Mutating a minibinder against an MmcQ/YjbR family protein

The target was an MmcQ/YjbR family DNA-binding protein from Actinomycetota. Its binding site lay mainly across strands and adjoining loops, mixing hydrophobic side chains with charged ones, several of them arginines.

Target sequence: MLGLDDLRAYANALPEVEEKTHFRLPSFAVRGEPFAGLERGETTAIVAVDRETAGAAVAEDPATYEEVWRNAGRPIWVGVRVRLASVPAERLRELVEAAWRNKAPNRVVAAYDAER

The starting binder had 74 residues and three helices: EEEEMRRENRRLERFAREQARKAREGTREEAERAVSNIGFHYEEPEPGDPPLERERRRRLNAILAQAARDVDAR

Folding the sequences together gives this model.
């Protein structure tokens, strides 16, 4: 079963990533923008992908993935919730990178792509 | 543990207020992204939540709601 160490490994493979705290729910940010983190109970993660990416994941396996919206007088898009017990490792890695690409400045993404 | 939670609540509130500033002052795209960043840390209330968690949620929810209204007024 995937967990914090897997999420941490996938996030830290990407440039300019900062982990917030180890004593609370851990999350990862790029240039101050949160893009991945564990939820309470540590059985799910939220990854801040765009709506198209989240929709594709939900269509693949609605038991593993769920769209995340917040209600603040109107719906606020956040990303996709991922059940760690059922998500394939490769898919979690892809979603973490997609979230990072969604949040990282274009220059950071371009530099990363140029060095691959 | 309780002191550490208070410290974490202050960090999250500081982050949320910074994003709220961006929602008021940034481009439309920057503003919507900032609101989404606040929403990332939102947690649904659960029965029996400790007072500090309920306080965190109230503060973050208030900041999120006002930021969303500020973007919508633009």

Every structure and binding outcome here was computed, and nothing was measured. In the starting model, binder helix 2 set Phe40 among target Pro34, Phe35, Ala36, Ile46, Ala48 and Val78, while acidic binder residues paired with target Arg40 and Arg74. Each binder mutant was compared with the parent, meaning the best design up to that point, and replaced it only by ranking higher.

Asp72Trp was predicted to be neutral. In helix 3, the aspartate had formed a salt bridge with target Arg74. Tryptophan still lay against that arginine but could not pair with its charge, and binder Glu32 lost its bridge too. Either these ion pairs contributed little or the aromatic contact compensated.

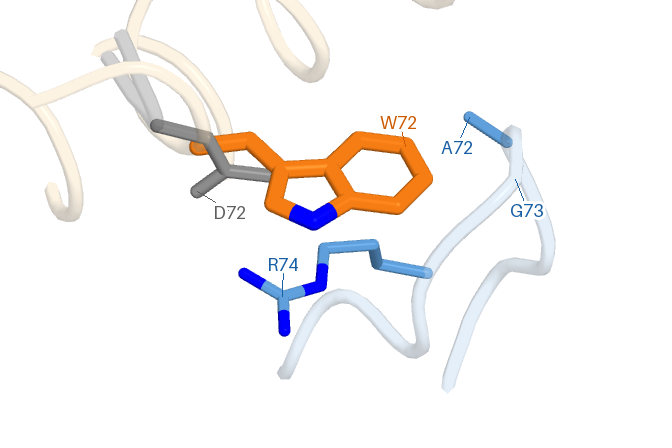
Asp72Trp, with the old side chain in gray, the new one in orange, and target Ala72, Gly73 and Arg74 in blue. The close-ups each come from a single predicted structure, whose polar contacts are dashed; the text counts only contacts that most of the models share.

Tyr42Ala ranked higher and became the parent. This loop position lost the tyrosine's contact with target Arg70 but kept its backbone hydrogen bond to that residue. Elsewhere, binder Met5 and Leu12 reached target Phe23 and His22, respectively, while binder Glu43 approached the like charge of target Glu39. Removing the ring may have let helix 1 settle against the target.

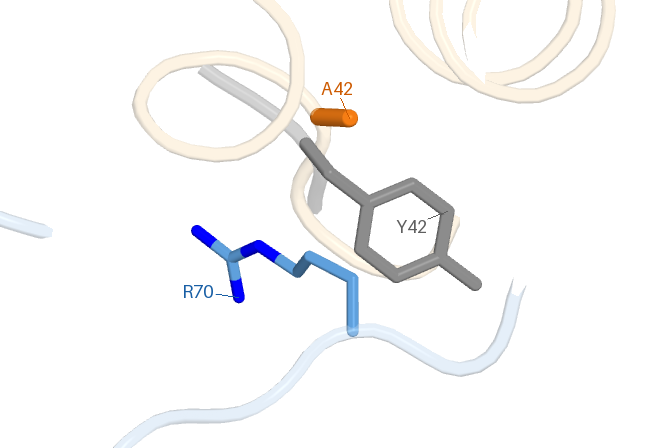
Tyr42Ala beside target Arg70.

Glu43Pro left predicted binding about the same. The loop glutamate had bridged to target Arg40 while sitting near target Glu39, whereas proline touched target Arg70. An attraction and a repulsion disappeared together and may have roughly cancelled.

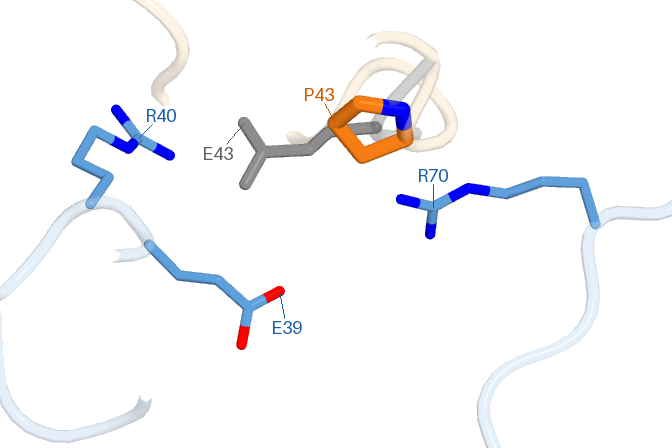
Glu43Pro with target Glu39, Arg40 and Arg70.

Gly39Phe/Glu43Asp was predicted to be strongly deleterious. In helix 2, phenylalanine kept the glycine's backbone hydrogen bond to target Arg70 and added contacts with target Arg70, Ala72 and Ile76. The aspartate preserved the salt bridge to target Arg40. However, binder Phe40 lost its backbone hydrogen bond to Arg70, and binder Leu64 parted from Arg70 and Ile76. The new ring may have displaced its neighbours, although neither mutation was tested alone.

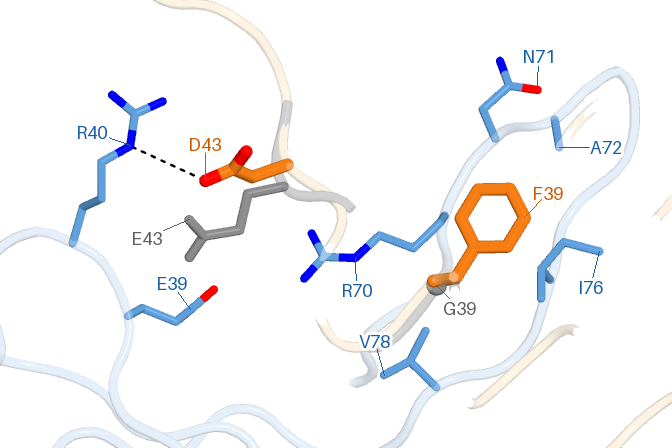
Gly39Phe/Glu43Asp among target residues including Glu39, Arg40, Arg70, Ala72 and Ile76.

With Val35Tyr, the modelled interaction got weaker. The helix 2 valine had rested against target Ile76, and tyrosine extended to target Arg74 as well. Some contacts formed elsewhere, but binder Asp72 no longer lay against Arg74, nor binder Leu64 against target Arg70. A compact side chain probably left more room for helix 3.

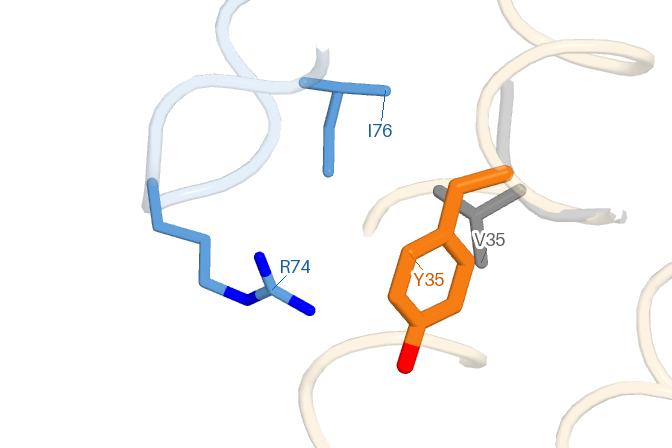
Val35Tyr next to target Arg74 and Ile76.

Met5Tyr/Asp49Trp ranked level with the parent. In helix 1, tyrosine retained the methionine's contact with target Phe23 and added target Arg24. In the loop, tryptophan leaned on target Arg40 in place of the aspartate's salt bridge, and binder Glu46 also let go of that arginine. New aromatic surface may have offset the lost ion pairs.

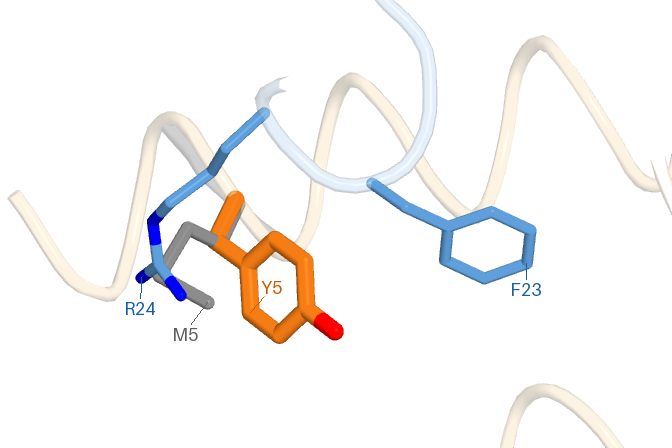
Met5Tyr with target Phe23 and Arg24.

Asn9Thr/Arg56Leu was expected to leave affinity unchanged. Both original residues, in helices 1 and 3, had touched target Phe23. Leucine maintained that contact, while threonine had no lasting one. Offering the aromatic ring a more hydrophobic partner brought no evident advantage in this pairing.

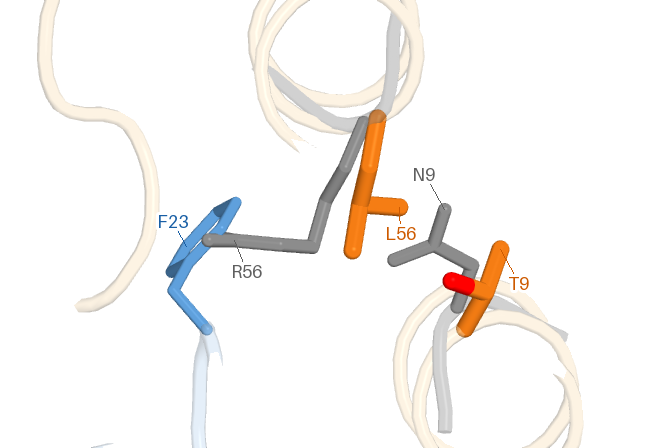
Asn9Thr/Arg56Leu around target Phe23.

Glu1Ser/Ala68Val was predicted to be beneficial, and both mutations were carried forward. Position 1 had no stable target contact before or after. In helix 3, alanine had only grazed target Ala72, Arg74 and Ile76, whereas valine nestled against them. Its extra methyl groups plausibly filled a gap, outweighing contacts lost by binder His41 and Leu64, though the two mutations were not separated.

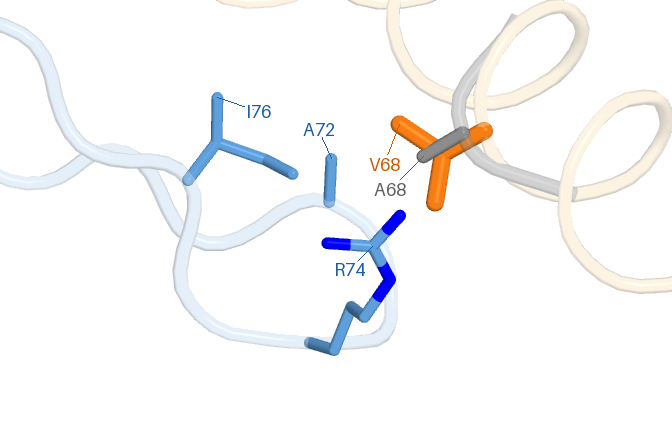
Ala68Val facing target Ala72, Arg74 and Ile76.

Arg56Gly made predicted binding stronger and gave the next parent. Arginine had lain against target Phe23, which glycine scarcely reached. Meanwhile, binder Glu8 gained hydrogen bonds to target Thr21 and the His22 backbone, and binder Met5 met target Arg24. Since the earlier leucine mutant had also removed the charge without benefit, the likelier explanation was that losing bulk let helix 1 fit more closely.

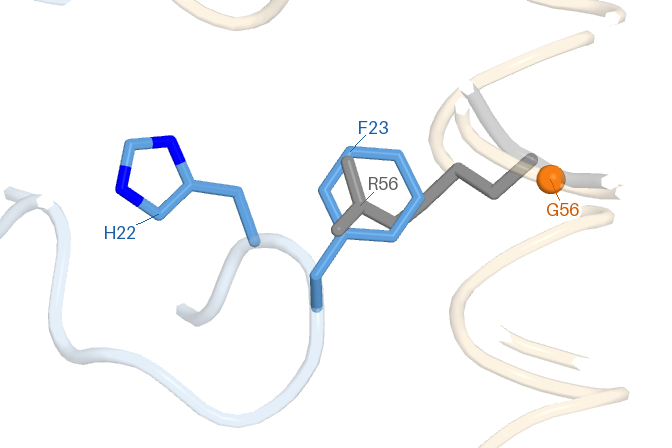
Arg56Gly near target His22 and Phe23.

Glu44Asp was neutral in the predictions. Both loop residues formed a hydrogen bond to target Arg40 through their own backbone, an interaction that shortening the side chain need not disturb.

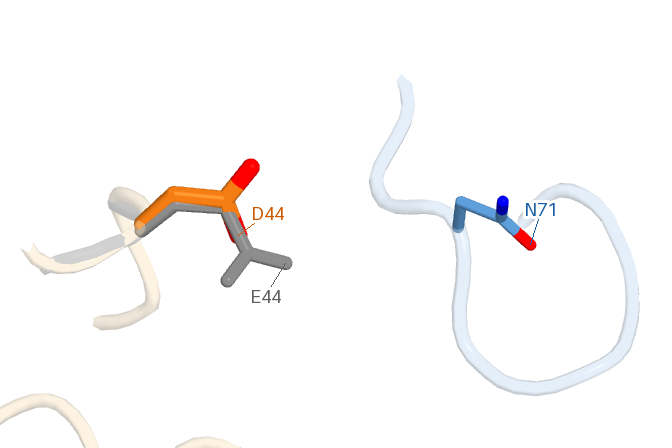
Glu44Asp shown with target Asn71.

Leu12Met did not appreciably shift the ranking. Like leucine, the flexible, hydrophobic methionine joined helix 1 to target His22 and Phe23. Binder Glu8 lost its hydrogen bonds to target Thr21 and His22 at no apparent cost, suggesting that those bonds alone did not explain the benefit of Arg56Gly.

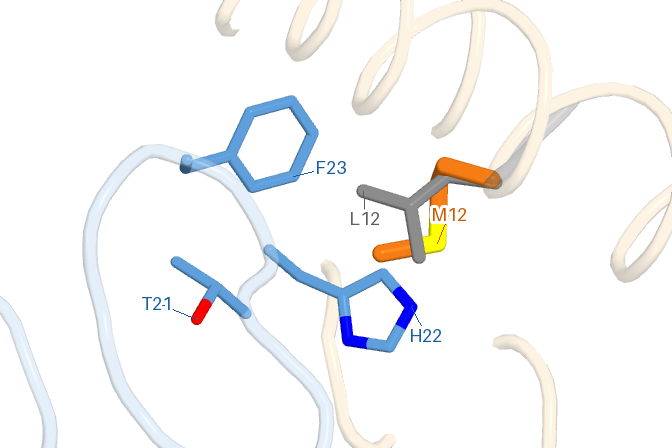
Leu12Met alongside target Thr21, His22 and Phe23.

With Gly39Ala, the modelled interaction held steady. Alanine preserved the backbone hydrogen bond to target Arg70 and added contacts with that residue and target Ile76. In exchange, binder Leu64 lost touch with Arg70, and binder Val68 with target Ala72. There seemed to be room for a methyl group here, but no net reward.

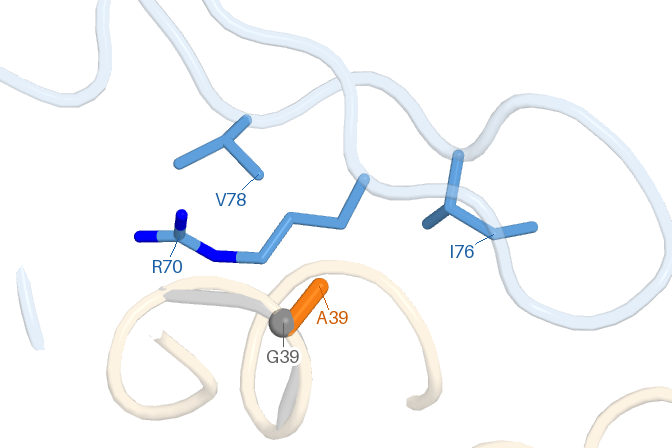
Gly39Ala with target Arg70, Ile76 and Val78.

Arg11Asp was predicted to be neutral. The helix 1 arginine had lain against the similarly charged target Lys20 and donated a hydrogen bond to the backbone of target Thr21. Aspartate made no persistent contact, and binder Glu8 lost its hydrogen bonds to the target. Reversing the charge removed a possible repulsion without creating a salt bridge.

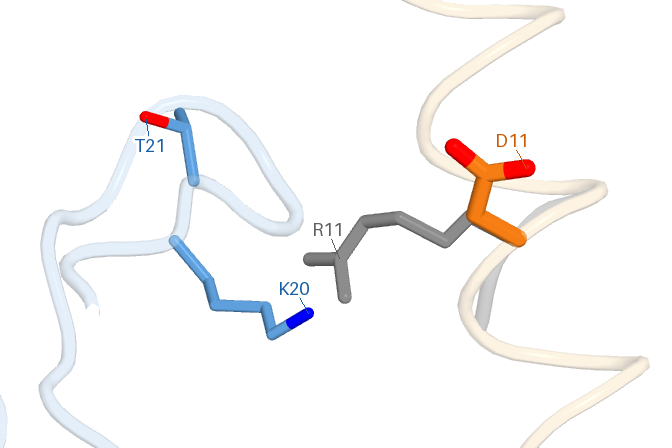
Arg11Asp near target Lys20 and Thr21.

Glu8Asp/Glu43Gln ranked alongside the parent. The shorter aspartate in helix 1 gave up close packing but still hydrogen-bonded to target Thr21, and it switched from the target backbone at His22 to that at Phe23 and Arg24. Glutamine replaced the repulsion from target Glu39 with a hydrogen bond while surrendering the salt bridge to target Arg40. These exchanges may have balanced out.

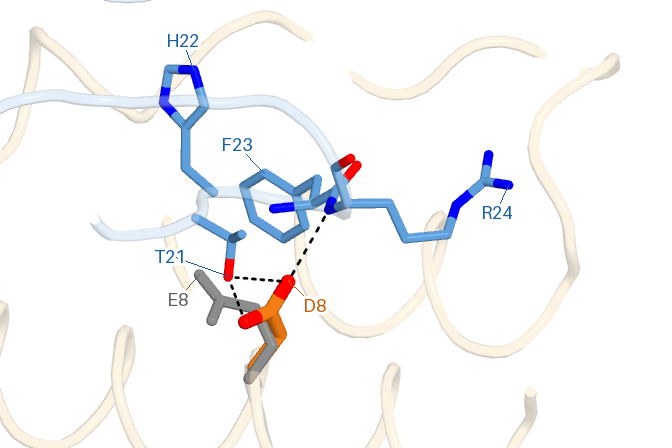
Glu8Asp beside target Thr21, His22, Phe23 and Arg24.

Predicted binding was essentially unchanged for Arg33Gln/Glu44Gln. The helix 2 arginine had bridged to target Glu33 and hydrogen-bonded to the backbones of target Asn102 and Lys103, whereas glutamine merely brushed Lys103. Binder position 44 kept its backbone bond to target Arg40. Relief of the repulsion between arginine and lysine may have compensated for the missing polar contacts.

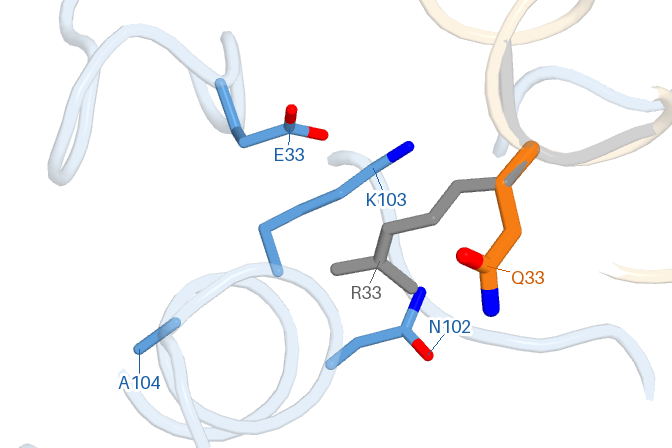
Arg33Gln with target Glu33, Asn102, Lys103 and Ala104.

Glu46Tyr was expected neither to enhance nor to reduce affinity. This loop position lost its salt bridge with target Arg40 but stayed in contact, and binder Glu43 came to rest against the same arginine. Aromatic rings can associate favorably with arginine, and other binder acids remained nearby, so this particular charge appeared dispensable.

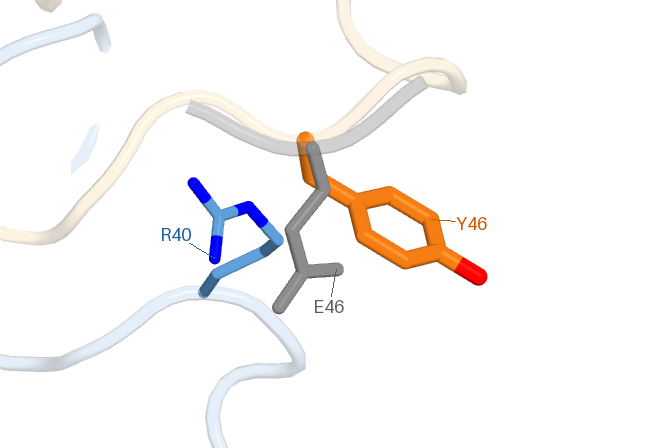
Glu46Tyr next to target Arg40.

Phe40Trp was predicted to be deleterious. Tryptophan occupied the same hydrophobic patch, kept the backbone bond to target Arg70 and even reached target Val47, but it lacked the phenylalanine's contact with target His22. Binder Leu12 also left His22, and binder Asn37 and His41 came away from target Pro34. The larger ring probably disturbed the surrounding fit, which a new salt bridge from binder Glu53 to target Arg24 did not make up for.

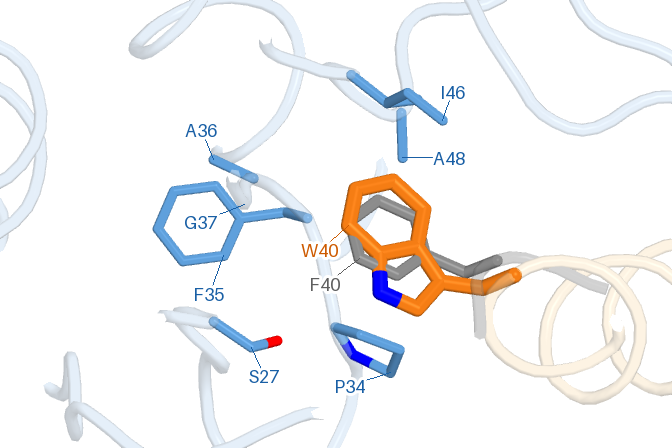
Phe40Trp among target residues including Pro34, Phe35, Ala36, Ile46 and Ala48.

Arg11Gln ranked about the same as the parent. Glutamine retained neither the arginine's contact with target Lys20 nor its bond to target Thr21, and binder Glu8 disengaged from target His22. Together with the aspartate result, this suggested that position 11 contributed little overall.

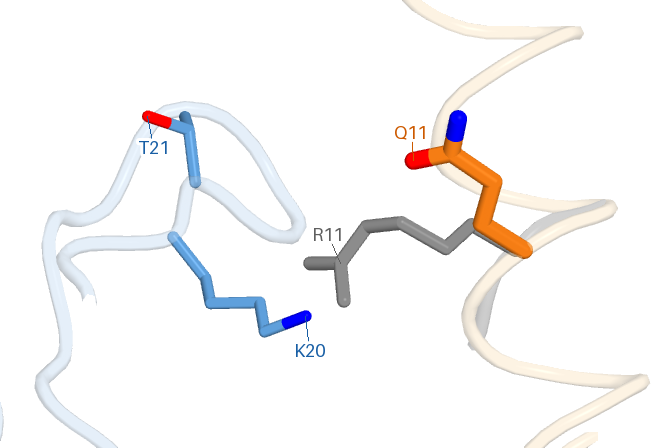
Arg11Gln with target Lys20 and Thr21.

The best design overall was Glu1Ser/Tyr42Ala/Arg56Gly/Ala68Val. It ranked far higher than the start, and its interface was predicted with confidence.

Final sequence: SEEEMRRENRRLERFAREQARKAREGTREEAERAVSNIGFHAEEPEPGDPPLEREGRRRLNAILAQAVRDVDAR

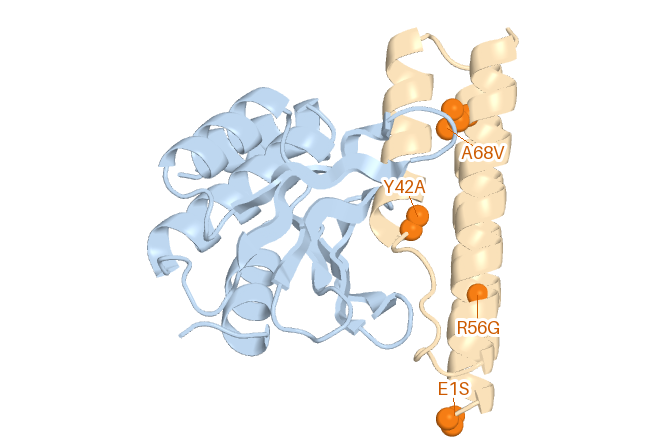
The whole final complex, with the target in pale blue, the binder in pale orange and side chains that differ from the start as orange spheres.

Against this target, the predictions favored a closely fitted helix 2, with binder Phe40 on the hydrophobic strand surface, a compact Val35 against target Ile76, and glycine or alanine at position 39. Hydrogen bonds surrounded this core, running from the binder backbone at positions 39 and 40 to target Arg70, and from binder Ser36 to the backbone of target Trp77.

On the flanks, the preferred designs placed a modest hydrophobic residue, binder Val68, against target Ala72, Arg74 and Ile76. Hydrophobic or aromatic side chains at binder positions 5 and 12 covered the region around target Phe23. Small residues were favored at binder positions 42 and 56, where trimming side chains coincided with closer engagement of helix 1.

Charged positions were more forgiving. The best design kept acids near target Arg40 and Arg74, yet individual salt bridges could be traded away with little predicted effect. What the predictions argued against was extra aromatic bulk in helix 2: tyrosine at 35, tryptophan at 40 and, with less certain attribution, phenylalanine at 39. Each made new contacts of its own while neighbouring residues lost theirs.